Fitting a minibinder to an SCP2 domain

How can a small helical protein cover greasy side chains while accommodating the charges and backbone polar groups beside them? That is the problem posed by this site on an SCP2 domain-containing protein from Micromonosporaceae.

Target sequence: MTDTERPEALAPATEAGLRSGERAAVRAALADLTRAQLVAWLRTPAGAEVLHDAFRRMPDFFVRNLLGEETVARWRVRRPPAEPIEYDLALGPHGCEVRPVAADRPAAVTLVFDSAAFVEMASGARRGVDLMLHGQLRVQGDVQLAMRMERMFGLDGDGPR

Starting binder: MRRERIRRFFREVVALLQARAAAGESTTDEAQFEALQRRWPGLPDGIAQIAVYYYLKVSSQPGDEEGQRRIEEEFVDVVDRHLDEQ

Structure prediction before any mutation:
């Protein structure tokens, strides 16, 4: 109980799930957490490591290109009072590349996530529309690109349900 | 009653954004979002965001009346469910 109330301690299996890089394992770990517990943990160095690793893995999840030319999407994950984690994703016919943010170049779209919202979307636990509606994802710029990104990373569940 | 009000709202969004496009006004997503906020002062940003998104989905299916109705009903479901959570 007390370990769960401290931001730097999660049940070992739950933390392993979050660190796994596997969408289903992350979703299972999320089911064992409140949103407040997840947010508190994502502020810690361990949580930051998971977020950086999630971005590093995004090229591995890029399953289809829907763009005619390279386009840059800026992703920002807020963790107040900790500093945000942000990257530029260059997407196009050659795949996905994760880059440091280029402050001198505008992105076609900027996605601003609450920390928990990023993990929920990246794991497929919640859809971008739901996060936008709840103010947990703010999309500035090309909204169609943002929605295509769910498809490009295999997160949209576009088959029949 | 509420679902019908949400449906009417979405139909007004579609009509507004189509009229703007026909008049040659900017169709960037930001311009469309801002147009909704001017038309409905106090519209929550989240609802405005997804209204533009669903408009774009409808617009991508010209001539598919059944698909457009399905998209409209999805918008109604999502917003109605959201308002129940408030």

The binder's third helix lies against target Val129, Met132, Leu133, Val143, Gln144 and Met147, with further contacts from its second and fourth helices. All structures and binding outcomes here are computational estimates, and none has been measured. Each round compares one binder substitution with the current lead, the best design so far.

Round 1. If G46W goes into the binder, is the complex predicted to be more or less stable?

Result: Far less stable. Binder Gly46, in the third helix, only grazes target Met132 and Leu133, and with tryptophan there is no reliable binding pose. The helix probably passes too close to the target to admit an indole ring. Glycine stays.

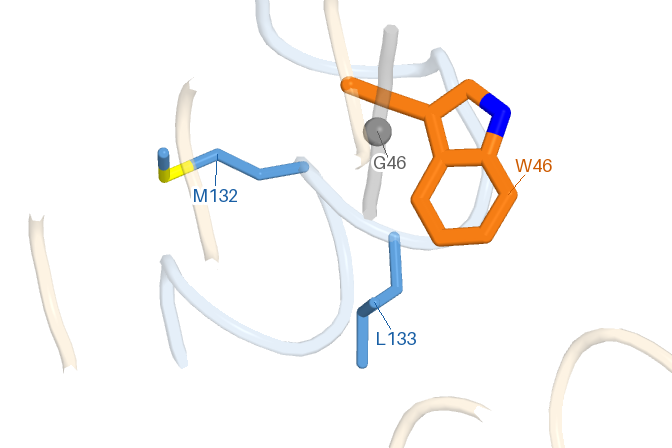
G46W beside target Met132 and Leu133, with the old residue in gray, the new in orange and the target's residues in blue. Here and below, any dashes link polar atoms that lie close in one sampled model; the text goes by what most predictions agree on, which may be fewer bonds.

Round 2. Is the I50N variant expected to bind less or more avidly than the current lead?

Result: Much less avidly, by prediction. Binder Ile50, a helical turn further on, rests against target Val129, Met132 and Leu133. The asparagine variant cannot be placed with confidence, plausibly because this greasy patch offers its amide no hydrogen bonds to replace those with water. Isoleucine stays.

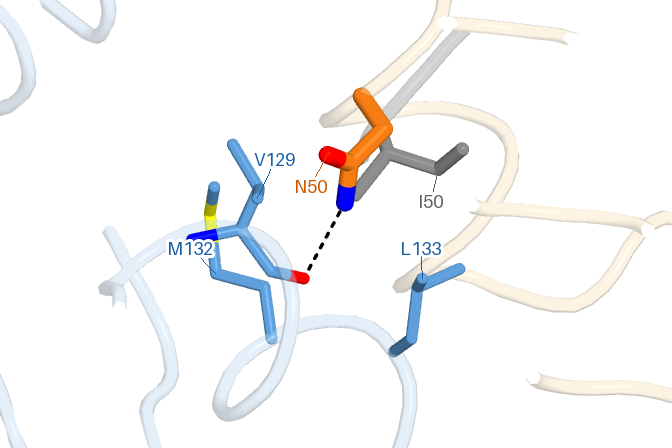
I50N with target Val129, Met132 and Leu133.

Round 3. What is the expected binding outcome of L56P relative to the current lead?

Result: Likely impaired. Binder Leu56 leans on target Gln144, whereas the proline variant has no dependable pose. Proline lacks a backbone amide hydrogen and may distort the third helix. It is not kept.

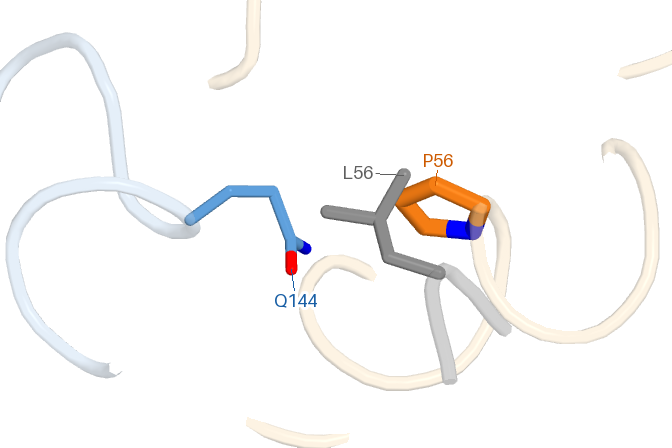
L56P with target Gln144.

Round 4. Does Y53V give the target a stronger predicted partner than the current lead?

Result: No, a roughly equivalent one. From the third helix, binder Tyr53 reaches target Val129, Val143 and Met147, while valine reaches only Val143. The lost contacts cost surprisingly little, suggesting that the ring is dispensable here. The current lead is unchanged.

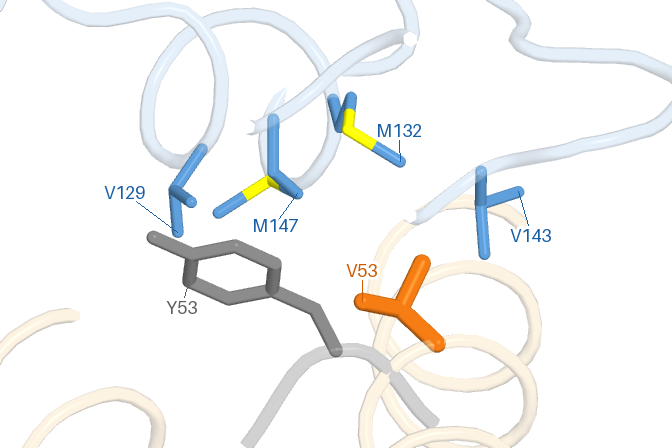
Y53V with target Val129, Met132, Val143 and Met147.

Round 5. With T27N in the binder, is the modelled complex more or less stable?

Result: About equally stable. Binder position 27 lies in a loop, where neither threonine nor asparagine keeps a consistent contact with the target. That probably explains why this polar exchange matters little. Threonine stays.

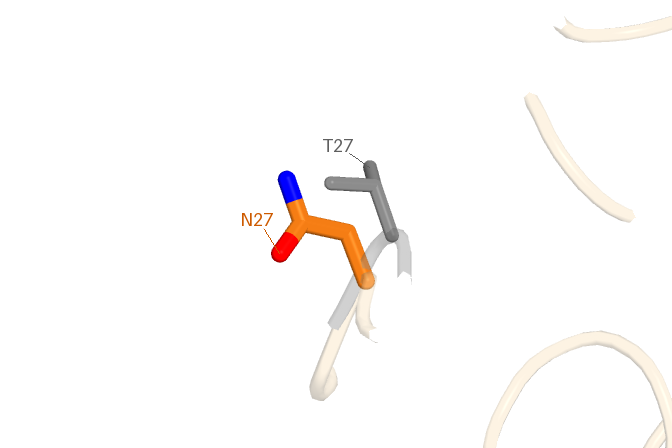
T27N, with no target residue near enough to be drawn.

Round 6. Does the model have the Y54D variant binding less or more avidly than the current lead?

Result: Far less avidly, as computed. Binder Tyr54, in the third helix, just brushes target Val129, yet aspartate leaves no trustworthy pose. So light a contact does not explain the loss. The ring may support the binder's own fold, or a charge may be unwelcome here. Tyrosine stays.

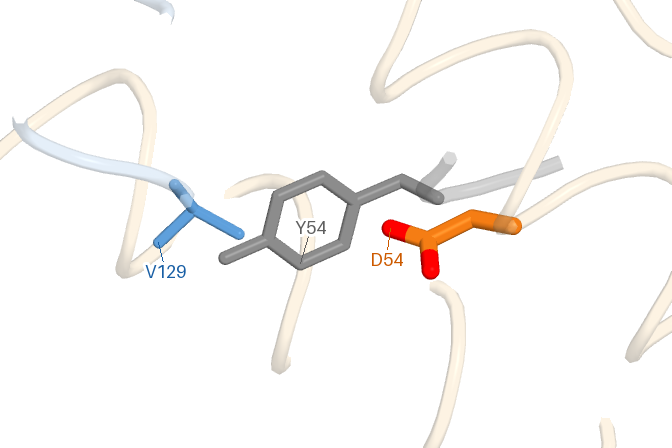
Y54D with target Val129.

Round 7. How is binding expected to fare with H82E?

Result: Likely much impaired relative to the current lead. Binder His82, in the fourth helix, sits against target Leu133 and His134. With glutamate, no convincing complex emerges. A flexible carboxylate is presumably a poor replacement for a flat, mostly neutral ring against these side chains. Histidine stays.

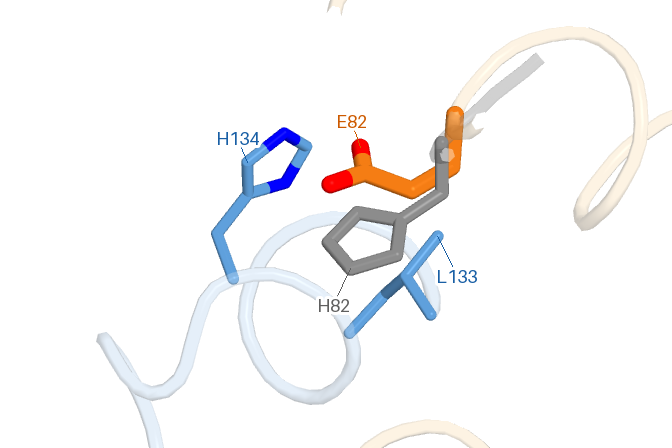
H82E with target Leu133 and His134.

Round 8. Is I47T predicted to make a stronger partner than the current lead?

Result: No, a comparable one. At binder position 47, in the third helix, isoleucine and threonine both merely skim target Leu133, so the position appears peripheral. Binder Gln49 gains a contact with target Arg138, without evident benefit. The substitution is not carried forward.

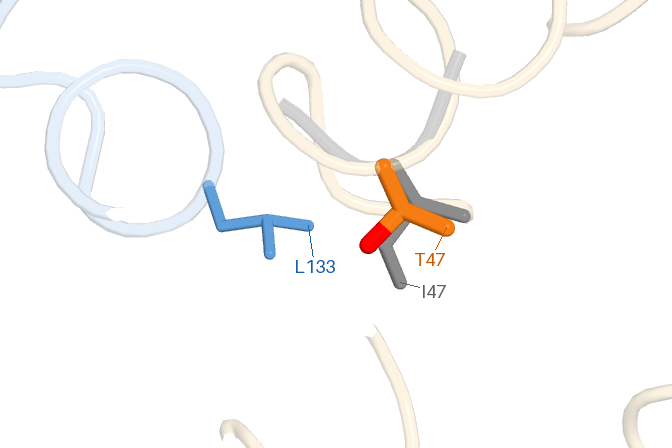
I47T with target Leu133.

Round 9. If G46M goes into the binder, does the predicted stability of the complex rise or fall?

Result: It falls steeply. Binder Gly46 lies lightly against target Met132 and Leu133, and the methionine variant finds no reliable fit. A flexible chain thus fares like the rigid tryptophan, which points to a shortage of room. Glycine stays.

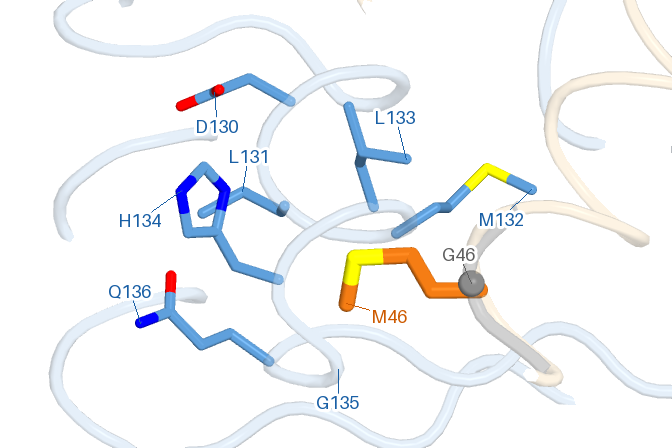
The G46M variant laid onto the earlier design's pose, with target residues Asp130 through Gln136.

Round 10. Should we expect the Y54R variant to bind less or more avidly than the current lead?

Result: Much less avidly, in the model. Binder Tyr54 makes only glancing contact with target Val129, but the arginine variant cannot be confidently positioned. Both charges fare badly, suggesting a need for an uncharged or aromatic side chain that the contacts alone do not reveal. Tyrosine stays.

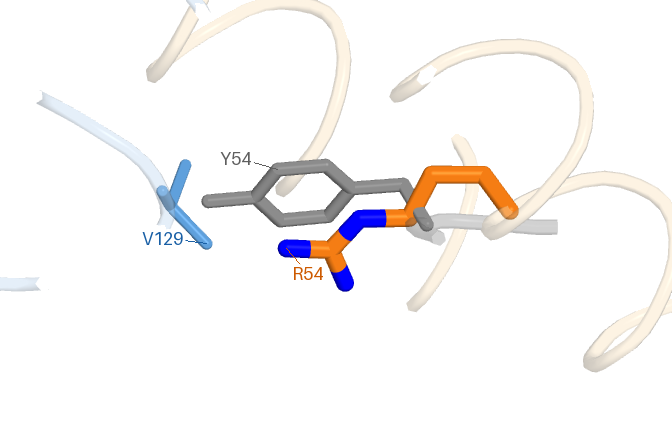
Y54R with target Val129.

Round 11. What binding outcome is expected for Y53M?

Result: Likely comparable to the current lead. Methionine keeps binder Tyr53's contacts with target Val143 and Met147 and trades Val129 for Met132. Binder Gln49 also meets target Arg138, and binder Lys57 meets target Met147. Position 53 seems to accept varied hydrophobic shapes. Tyrosine is retained.

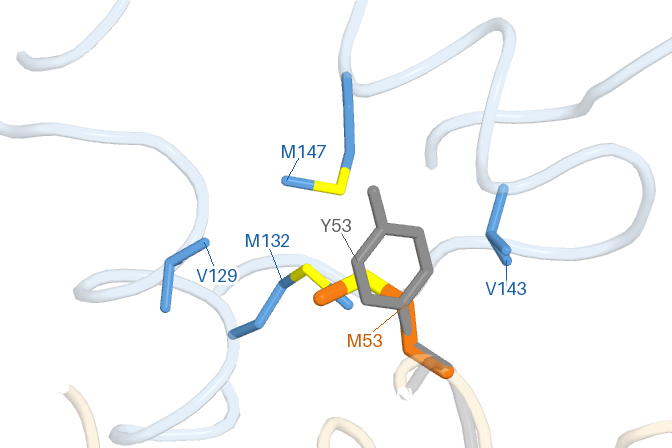
Y53M, with the old binder laid onto the new pose beside target Val129, Met132, Val143 and Met147.

Round 12. Does D29A give the target a stronger predicted partner than the current lead?

Result: Yes, a stronger one. Binder Asp29, in the second helix, hydrogen bonds to the backbone of target Val143 and Gln144, but sits near the negative charge of target Asp142. Alanine gives up those bonds and still touches Val143. Binder Tyr53 gains contact with target Met132, and binder Leu56 with target Val143. Relief of charge repulsion probably outweighs the lost bonds. D29A is carried forward.

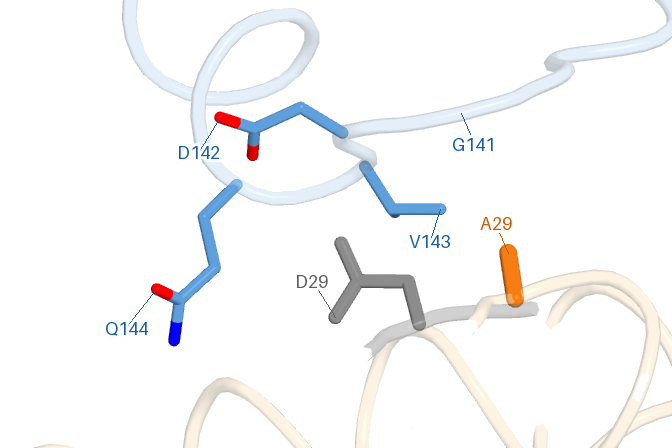
D29A with target Gly141, Asp142, Val143 and Gln144.

Round 13. If H82I is added, is the computed complex more or less stable?

Result: Far less stable. In the current lead, binder His82 rests on target Leu133. Isoleucine might seem a natural neighbour for leucine, yet it yields no credible pose. Taken with glutamate, this suggests that histidine's shape or hydrogen bonding matters. Histidine stays.

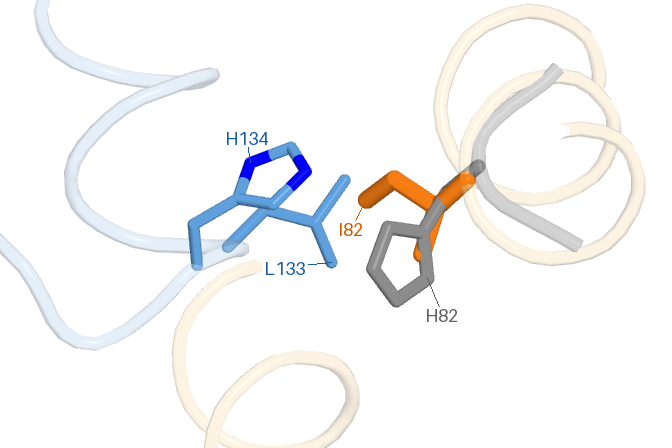
The H82I variant laid onto the earlier design's pose, with target Leu133 and His134.

Round 14. Is the I50V variant predicted to bind less or more avidly than the current lead?

Result: More avidly, by prediction. Valine touches target Val129, Met132 and Leu133, just as isoleucine does. Elsewhere, binder Asp45 forms a salt bridge with target Arg138 and binder Val78 reaches target Leu133, although binder Glu85 nears the similarly charged target Asp130. Unlike asparagine, valine remains hydrophobic, and being one carbon smaller than isoleucine may let the helices settle better. I50V is carried forward.

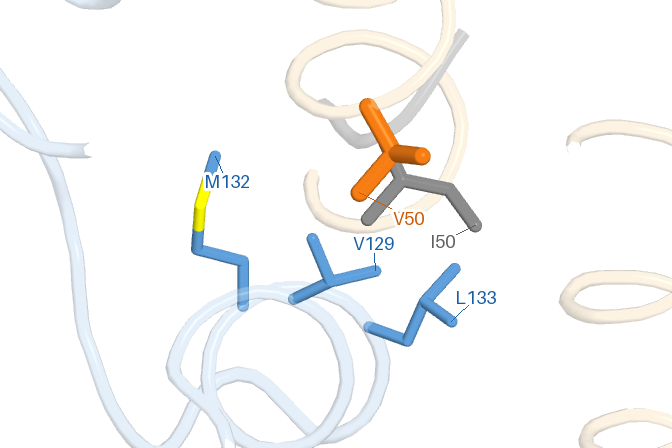
I50V with target Val129, Met132 and Leu133.

Round 15. What is the expected effect of L56A on binding?

Result: Likely much improved over the current lead. Binder Leu56 touches target Gln144, whereas alanine nestles against both Val143 and Gln144 and hydrogen bonds to Gln144 through its own backbone. Binder Thr28 now meets target Gly141, and binder Ala29 meets target Val139 and Gln140. Binder Asp45 loses its salt bridge, while binder Glu85 loses both its hydrogen bond to target His134 and its closeness to target Asp130. A small residue that, unlike proline, suits a helix probably allows a closer approach. L56A is carried forward.

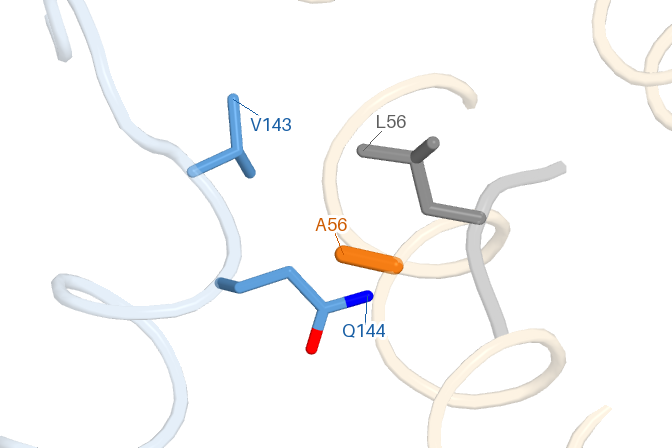
L56A with target Val143 and Gln144.

Round 16. Does V52A make a stronger modelled partner than the current lead?

Result: No, about an equal one. Binder Val52, in the third helix, presses on target Val143, which alanine scarcely reaches. That contact seems to contribute little, and trimming brings no advantage. Valine stays.

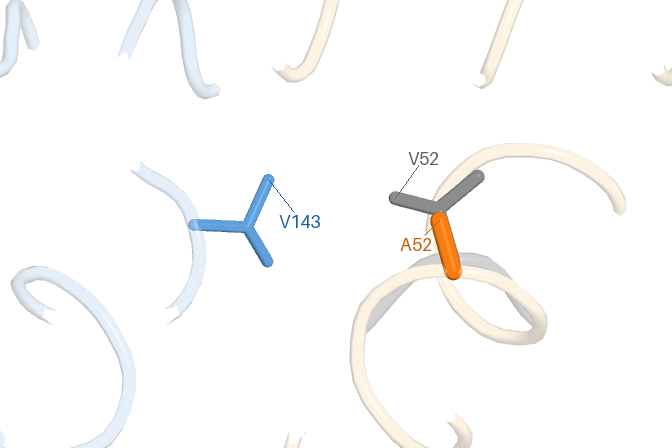
V52A with target Val143.

The best design of the series carries D29A, I50V and L56A. It is predicted to bind far better than the start, with a confidently modelled interface.

Its sequence: MRRERIRRFFREVVALLQARAAAGESTTAEAQFEALQRRWPGLPDGIAQVAVYYYAKVSSQPGDEEGQRRIEEEFVDVVDRHLDEQ

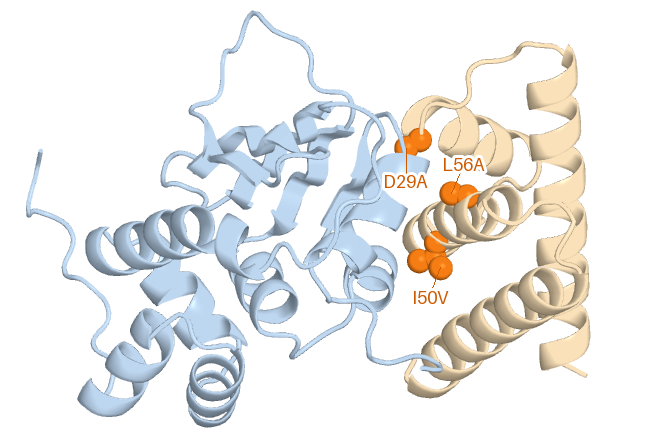
The whole final complex, with the target in pale blue, the binder in pale orange and the side chains that differ from the start as orange spheres.

For this target, the predictions favor a close-fitting hydrophobic face on the binder's third helix. Binder Val50 covers target Met132 and Leu133, and binder Ala56 fits against target Val143 and Gln144, each doing better than its larger predecessor. Binder Tyr53 lies against target Met132, Ala146 and Met147 and hydrogen bonds to Glu150, though valine and methionine serve about as well in the starting design. Binder Gln49 hydrogen bonds to the backbone of target Met132, Leu137 and Val139, a role that no substitution tests.

Around that face, the predictions favor keeping binder Gly46, Tyr54 and His82, and placing a small neutral residue at binder position 29, near target Asp142. Binder positions 27, 47 and 52 tolerate the changes tried. What they disfavor in the binder is bulk at 46, a polar amide at 50, either charge at 54, proline at 56, glutamate or isoleucine at 82, and a negative charge at 29.